# A Minibinder on the Helical Face of an Actinomycete Protein

The surface this binder covers is a largely nonpolar stretch of helices, bordered by short strands and loops that carry several arginines. It belongs to a conserved Actinomycetes protein with a Zn-ribbon-like motif, and the sequence may represent just one domain. All structures and binding outcomes here come from prediction, and none has been measured.

Target sequence: MGEADLAELLAFIPRWLAVVDAETPRQRAAELNELLTMSSSHPRLTDHADGGWHIHYRDDDLGLAGVVRAVVSVGTALHLTGRGMDRLSRCALAECGRAYGDFTRAGRQRYCSHACANRDAVRRFRARRAERSG

Starting minibinder, 87 residues: EEEGMSFREYIEEPVGALFFAFFRVLRFLRRRREDRSGRDRDGLSVDAERLLSLLEDFGDDGDDMDDDDVQAFFFQLILLFLHLLIA

Structure prediction before any mutation:
Amino acid sequence: MGEADLAELLAFIPRWLAVVDAETPRQRAAELNELLTMSSSHPRLTDHADGGWHIHYRDDDLGLAGVVRAVVSVGTALHLTGRGMDRLSRCALAECGRAYGDFTRAGRQRYCSHACANRDAVRRFRARRAERSG
Amino acid sequence: EEEGMSFREYIEEPVGALFFAFFRVLRFLRRRREDRSGRDRDGLSVDAERLLSLLEDFGDDGDDMDDDDVQAFFFQLILLFLHLLIA
């Protein structure tokens, strides 16, 4: 992996986080469409050694970062359109703040993991005790 | 020209390059931790261990997954990968 590939990936991260942090589904779609535009090329005909001609939506000569950006952008779009535009959020535990996808049936997940949910519950319990004691 | 491409079809061609990218980033992060020295080298983050485990599981069971399962699986990989880059 070259340093240029890593630099491209690191530059991509804030753009992807803008999708996570969008305030409305319309804003989220707009941010994601910009990523999809950056990660796509015009449709192209290509062949494989033992296959026929078919259409590709990526440049054949994409570098490592280009492939990763394309897969991340399309993968995010498919998750949101298939499962719900609201199923990409930040963990409700402030010290965590990790982006997570909600794969649950109910679609009401608020923490990236059960560990973060438990940690927040313990923190709130201790805060209530401190108020009573103080 | 308006073909219905599933995510399985979309990912099939670049999957090797994607896994290669994941392993290269994991190697880079490991080297960065070594440069900081004094840290436990064997203590890969939970995210890094999960990513490696998922990559191994896909190699074993990927052909048996339906298209919705493949899509969910790769999005989990994507999230883990991005978290490693952010950290």

The binder meets the target mainly through its first and third helices. Each variant carries a group of replacements and is compared with the working design, the best so far, which at first is the starting sequence.

## The first helix and the target's amino terminus

Swapping in A17→I, R24→Y and V25→T is predicted to leave a weaker binder. In the working design, binder R24 rests on target M1, while binder A17 grazes target L64 and V67, and binder V25 grazes target M1 and L9. The variant cannot be placed reliably on the target, so its new contacts are unknown, as is the share each replacement has in the loss.

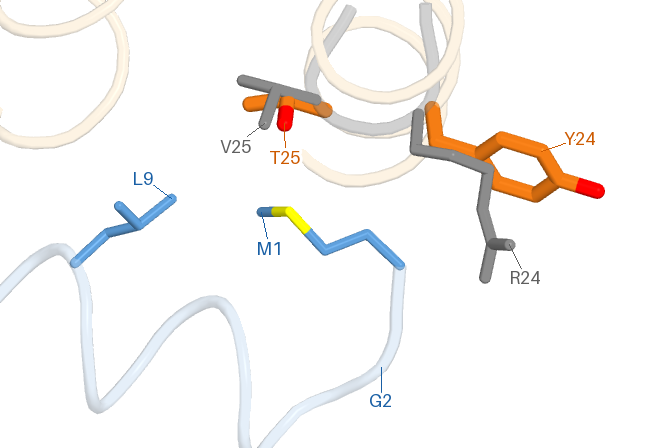
R24→Y and V25→T near target M1, G2 and L9, with old side chains in gray, new ones in orange and target residues in blue. Dashes in these pictures mark polar contacts in a single prediction; some don't hold up in repeat predictions, and the text doesn't count them.

The binder with R24→P and H83→Y should bind less avidly than the working design, according to the prediction. Besides the arginine that touches target M1, it gives up a histidine that lies against target R98 and A99 and hydrogen-bonds to the latter's backbone. No dependable complex emerges, but the longer tyrosine may be unable to reproduce that bond.

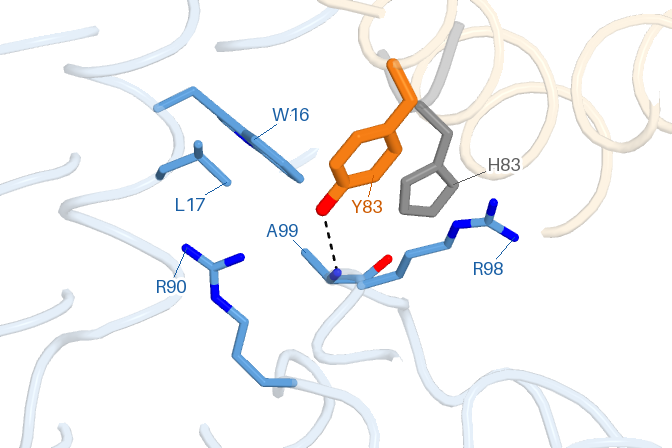
H83→Y with target W16, L17, R90, R98 and A99.

The predicted consequence of A21→W, R24→K and Q71→V is weakened binding. The original binder residues touch target L64, M1 and L78, respectively, and the variant's position is uncertain. Lysine preserves arginine's charge, whereas tryptophan needs far more room than alanine, so crowding near target L64 is one possible cause.

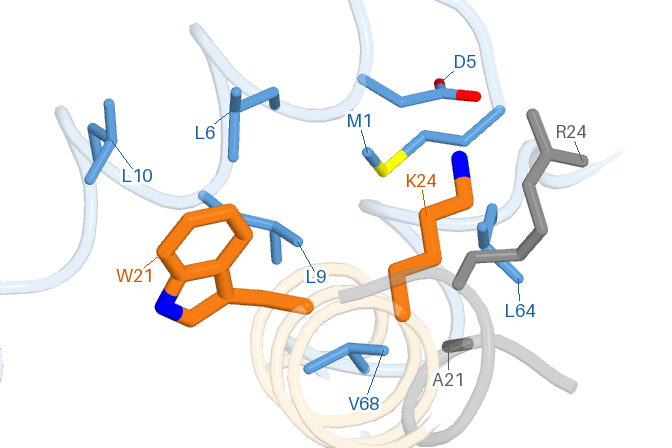
A21→W and R24→K, overlaid on the earlier pose, with target M1, L6, L9, L64 and V68.

## The third helix and the nonpolar center

The binder with L18→Y, A72→F and H83→Y is a weaker predicted hit than the working design. Binder L18 sits on target V68 and V71, binder A72 meets target F103, and binder H83 bonds to the target backbone. Introducing three large rings may overfill these sites, although the model offers no trustworthy arrangement in which to check.

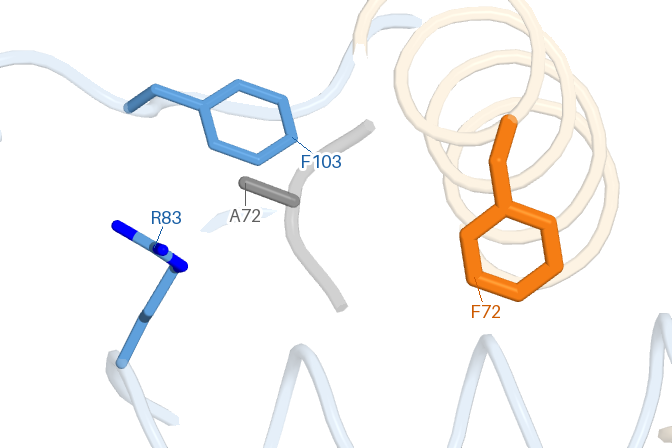
A72→F, superimposed on the earlier pose, beside target R83 and F103.

Where R24→P and F75→M are made, the binder's predicted affinity slips. Binder F75 nestles among target G75, T76, H79, L88 and F103. Methionine is also hydrophobic, but its flexible chain may fill this site less well than a flat ring. The binding mode is unresolved, and the proline, which displaces the arginine next to target M1, could also contribute.

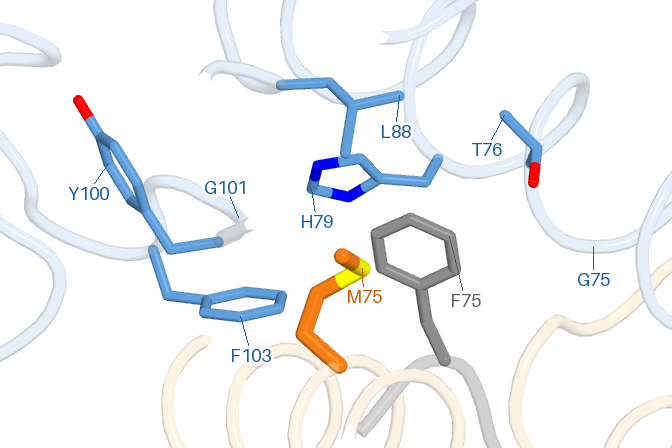
F75→M among target G75, T76, H79, L88, Y100, G101 and F103.

Swapping in P14→Q, L18→F and L82→H is expected to weaken the binder. The original proline lies against target R58, binder L18 covers target V68 and V71, and binder L82 meets target W16. The variant finds no convincing fit. Both leucines give way to rigid rings, one of them polar, which may suit these greasy patches poorly.

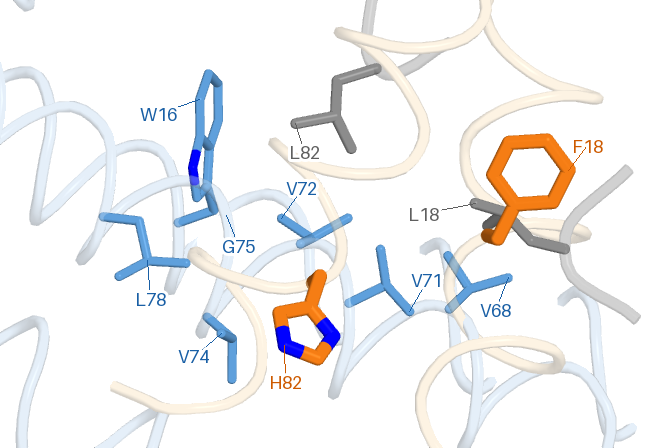
L18→F and L82→H, laid onto the earlier pose, with target W16, V68, V71 and V72.

The binder with A17→M and F75→R should, by computation, bind less avidly than the working design. Methionine enlarges a side chain that only brushes target L64 and V67, while arginine brings a charge to the phenylalanine's site beside target L88 and F103. Burying that charge would plausibly be costly, though no firm placement is available to show it.

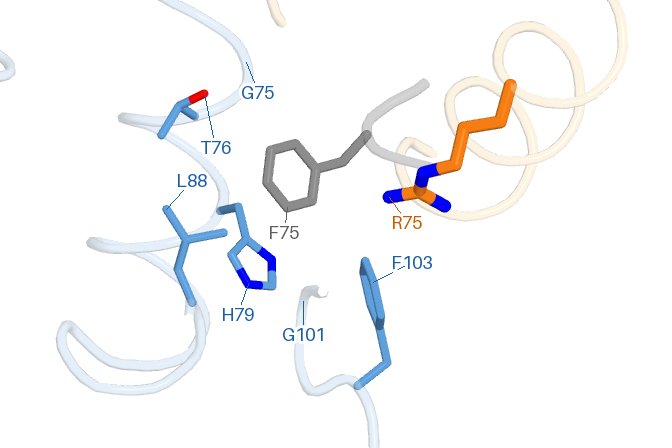
F75→R, overlaid on the earlier pose, with target G75, T76, H79, L88 and F103.

The modelled consequence of Y10→W, A72→S and L82→Y is weakened binding. Binder Y10 hydrogen-bonds to target R58, including through the backbone, and leans on that residue and on target V71 and V74. Tryptophan changes its shape and removes its hydroxyl, while the other replacements add hydroxyls near target F103 and W16. With the docking uncertain, these effects cannot be separated.

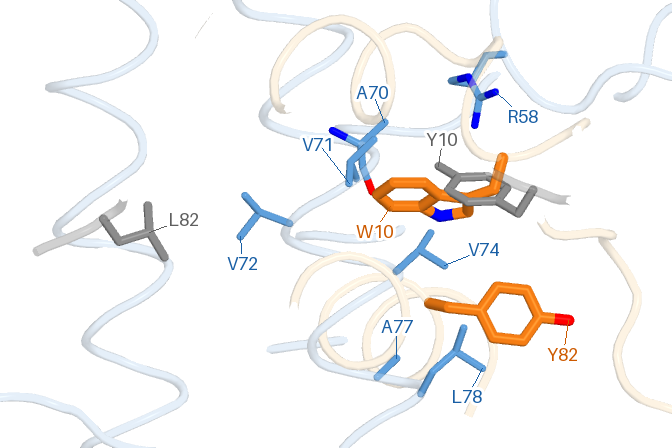
Y10→W and L82→Y, superimposed on the earlier pose, with target R58, V71, V72, V74 and L78.

The binder with F28→Y and L82→Y is, in the model, a weaker hit than the working design. The original side chains make nonpolar contacts with target L6 and W16, respectively, and the variant has no well-defined pose. Each tyrosine brings a hydroxyl that needs water or a bonding partner, which these sites may not provide.

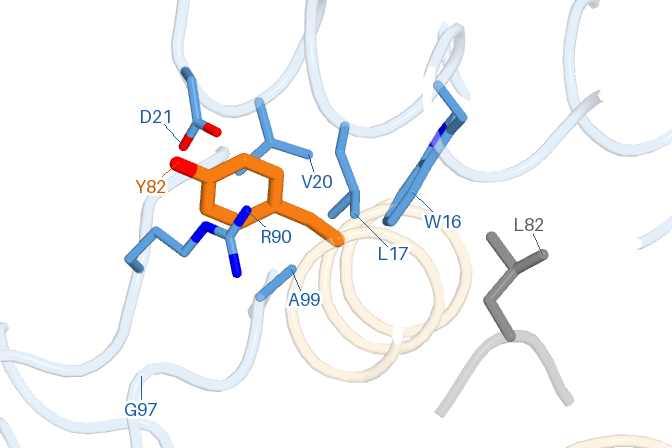
L82→Y, laid onto the earlier pose, with target W16, L17, V20 and A99.

## The arginines at the rim

Where E1→A and E13→M are made, computed affinity falls. Binder E1 has no lasting contact with the target, but binder E13 forms a salt bridge with target R58, which methionine cannot do. Losing that charge pair is a reasonable explanation at this stage, although the variant's contacts cannot be established.

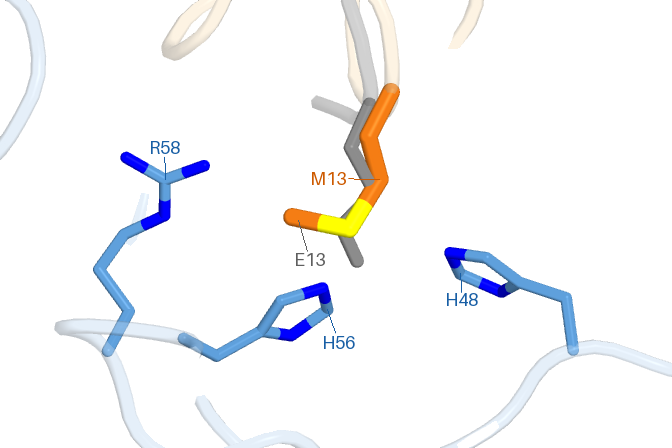
E13→M, overlaid on the earlier pose, near target H48, H56 and R58.

Swapping in D67→V, Q71→L and H83→Y leaves a binder predicted to be weaker. Binder D67 does not steadily engage the target, binder Q71 touches target L78, and binder H83 bonds to the backbone of target A99. Again no reliable complex forms. Tyrosine at binder position 83 recurs in unfavorable variants, which casts suspicion on it without isolating it.

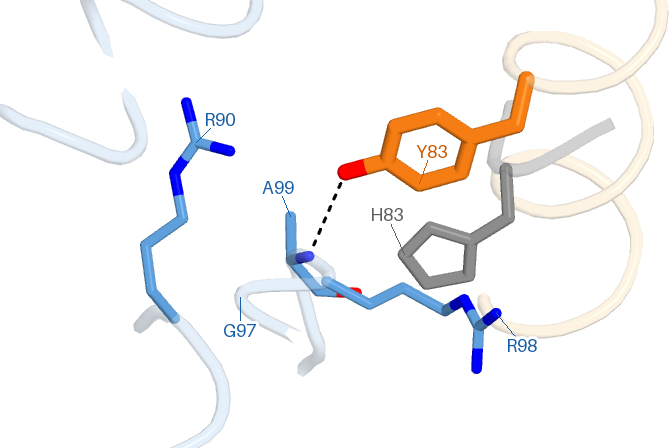
H83→Y beside target R90, G97, R98 and A99.

The binder with P14→E and R24→P is predicted to bind far more avidly than the working design. Where binder P14 merely rested against target R58, the glutamate forms a salt bridge with it and also touches target V71. Binder position 24 trades target M1 for L64. The neighbors adjust too: binder E13 gains hydrogen bonds to target H48 and H54, binder M5 leaves target Y57, and binder Y10 loses its packing and backbone bond with target R58.

The new charge pair is an attractive explanation, and removing a proline may also steady this part of the helix. Still, neither replacement is tested alone, and R24→P has already appeared in weaker predicted binders with other partners. Both are carried into the working design.

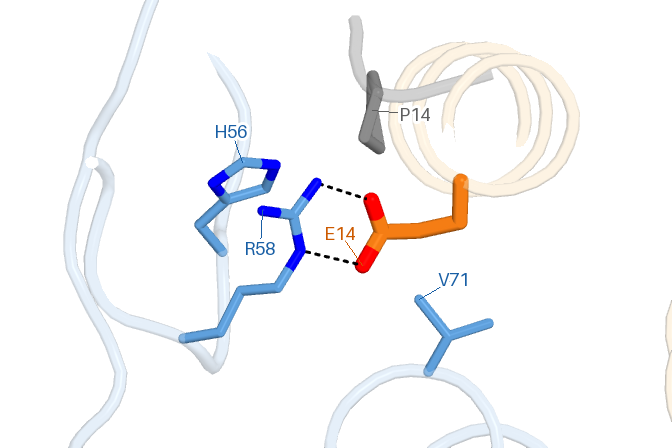
P14→E with target H56, R58 and V71, the old binder being laid onto the new pose.

## The aromatic pocket and the flanking edges

The expected consequence of E9→N, F75→V and I86→W is greatly weakened binding. Binder E9 lies along target G51, G52 and H54, binder F75 retains its pocket, and binder I86 meets target I13. The variant cannot be confidently positioned. Valine probably leaves much of the pocket empty, while tryptophan may be too large for the isoleucine's place.

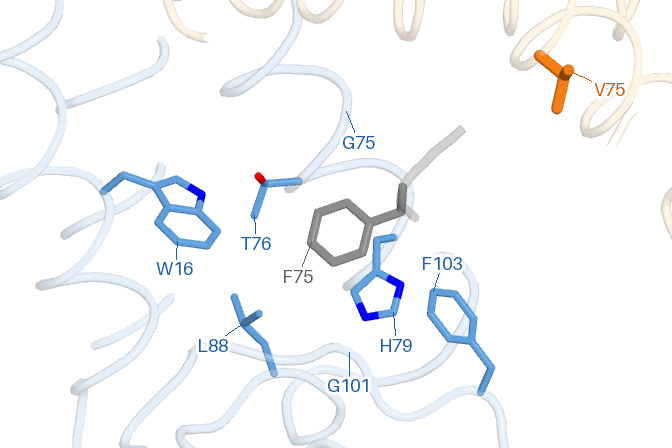
F75→V, superimposed on the earlier pose, with target G75, T76, H79, L88 and F103.

The binder with E9→K, F28→L and A72→E is a stronger predicted hit than the working design. The lysine stays against target G52 and H54 but leaves G51. The leucine keeps the phenylalanine's contact with target L6 and exchanges target M1 for G2. The glutamate preserves the contact with target F103 and adds a salt bridge to target R83.

Elsewhere, binder L29 reaches target L6, binder R32 pairs with target E3, and binder L79 touches target A99. The smaller leucine may let the helix settle closer to the target's amino terminus, and the new charge pairs may secure the edges. The gain belongs to the group, and all three replacements join the working design.

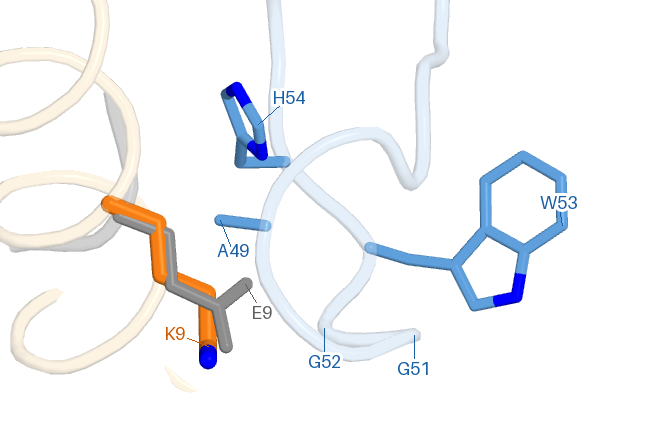
E9→K beside target G51, G52, W53 and H54.

Where A21→S and Q71→A are made, predicted affinity drops sharply. Serine still touches target L64, as binder A21 did. Binder Q71, however, now hydrogen-bonds to target R83 in the working design, and the alanine replacing it makes no persistent contact. The binder shifts: its F7 moves against target G75, H79 and F103, while its K9 and E13 lose interactions with target H54, and the latter also with H48. The glutamine may help hold the binder in register, though a polar serine against leucine could also be at fault.

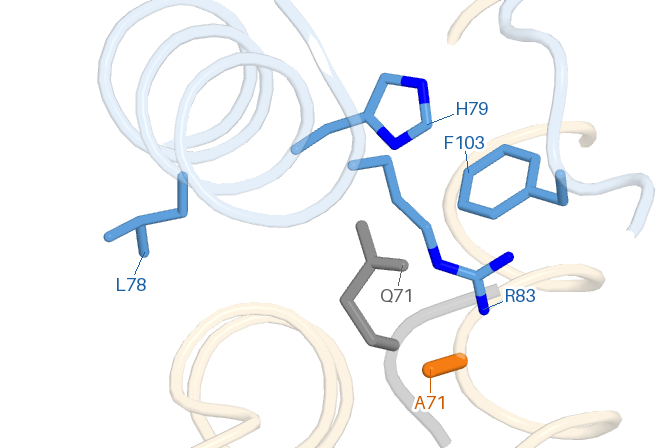
Q71→A with target L78, H79, R83 and F103.

## The first helix, from the histidine strand to the amino terminus

Swapping in Y10→E, F81→Y and H83→D is predicted to leave a much weaker binder. Binder Y10 by now lies on target Y57, V74 and L78, binder F81 covers target V68, and binder H83 hydrogen-bonds to target R98 and the A99 backbone. No credible pose results. Glutamate probably suits the nonpolar patch poorly, and aspartate, despite the nearby arginine, cannot normally donate a hydrogen bond as histidine can.

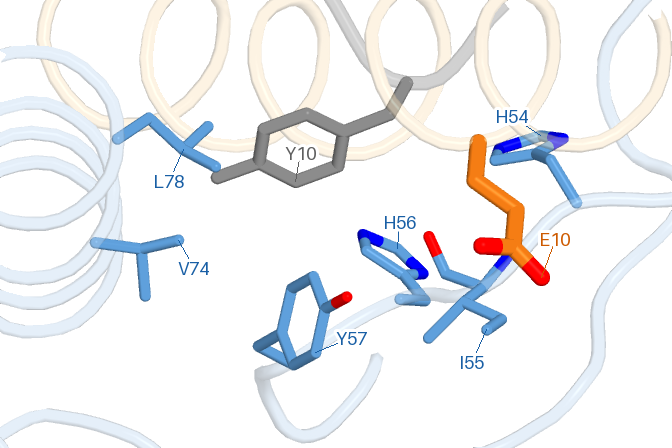
Y10→E, laid onto the earlier pose, with target H54, Y57, V74 and L78.

The binder with Y10→F, G43→K and D47→E is expected to bind more avidly than the working design. Phenylalanine stays on target Y57 and L78 but loses V74, and binder L79 leaves target A99. The glutamate preserves aspartate's salt bridge to target R98, and binder position 43 remains without a steady contact.

These contacts do not explain the gain. The tyrosine's hydroxyl may be dispensable on this nonpolar patch, and both lysine and glutamate favor helices more than the residues they replace, which could stabilize the binder's second helix. All three are retained in the working design.

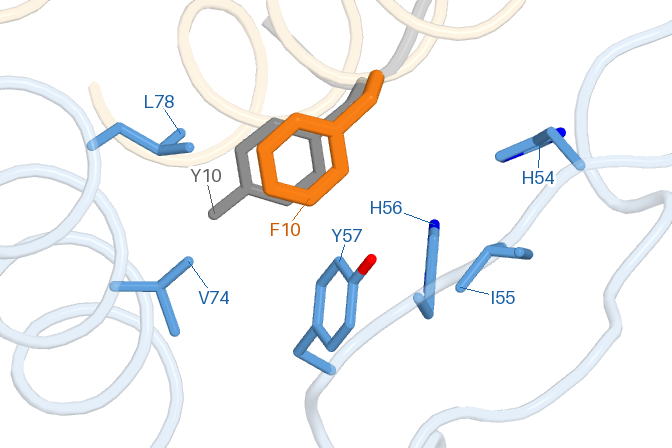
Y10→F with target H54, Y57, V74 and L78.

The computed consequence of L28→I, L29→F and E72→V is severely weakened binding. Both binder leucines rest on target L6, with L28 also touching target G2, while binder E72 pairs with target R83 and lies against F103. The variant's placement is unreliable. Valine cannot keep the salt bridge, and the other replacements may spoil the fit around target L6 even though they remain hydrophobic.

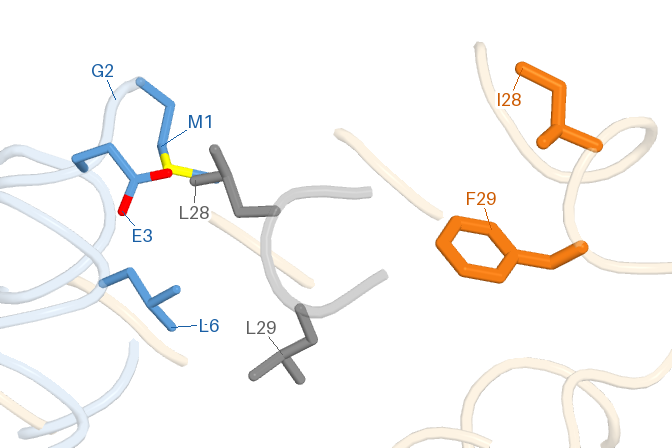
L28→I and L29→F, overlaid on the earlier pose, with target M1, G2, E3 and L6.

The binder with E13→M, A21→V and L28→T is a weaker hit than the working design in the prediction. Methionine touches target H54 as the glutamate did, and valine turns alanine's glancing contacts with target L64 and V68 into full ones. Threonine keeps target L6 but loses G2, and binder L85 parts from target L10. The added packing evidently does not compensate, perhaps because valine and threonine branch close to the backbone and sit less comfortably in a helix.

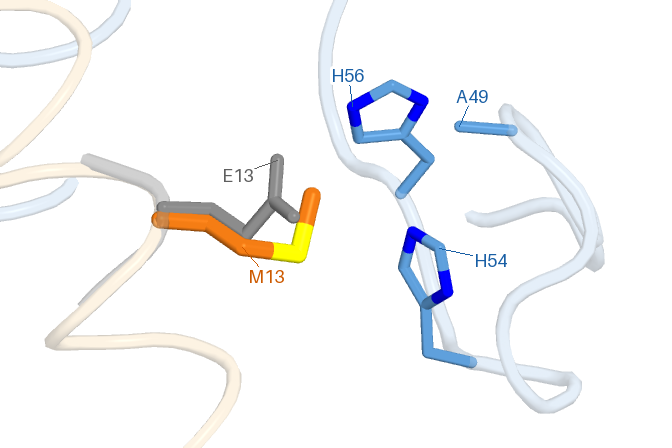
E13→M near target A49, H54 and H56.

## The interface as a whole

The best design carries E9→K, Y10→F, P14→E, R24→P, F28→L, G43→K, D47→E and A72→E. It is predicted to bind far better than the starting design, and its interface is modelled with confidence.

Final sequence: EEEGMSFRKFIEEEVGALFFAFFPVLRLLRRRREDRSGRDRDKLSVEAERLLSLLEDFGDDGDDMDDDDVQEFFFQLILLFLHLLIA

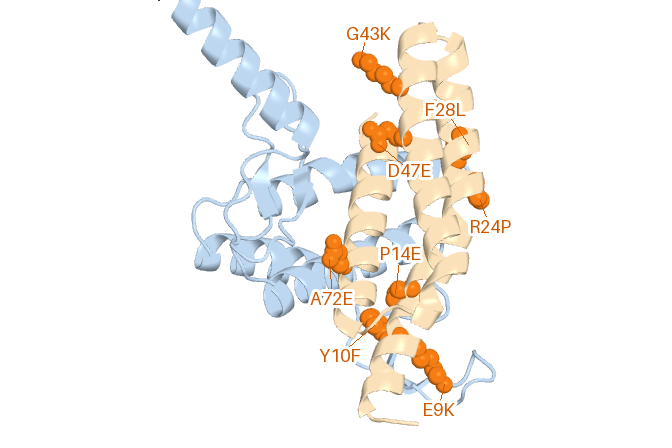
The final complex, with the target in pale blue, the binder in pale orange and side chains that differ from the start as orange spheres.

The predictions favor a close-fitting nonpolar center, although grouped replacements make each positional preference an inference. Binder F75 supplies a flat ring beside target G75, L88 and F103. Binder L79 and L82 cover target W16, binder L85 and I86 meet target I13, and binder L18, I78 and F81 lie along target V68, V71 and V72. Phenylalanine suits binder position 10, against target Y57 and L78, and leucines suit binder positions 28 and 29, against target L6.

Around this center, the favored design matches charges: binder E14, E47 and E72 pair with target R58, R98 and R83, respectively, and binder R32 pairs with target E3. It also keeps H83 for the bond to the target's A99 backbone, and glutamine at binder position 71.

The predictions argue against shrinking or charging binder F75, putting polar rings at binder position 82, replacing binder H83 with tyrosine or aspartate, and enlarging binder A21. They favor compact, well-fitted hydrophobic side chains over added bulk, with acidic partners placed within reach of the target's arginines.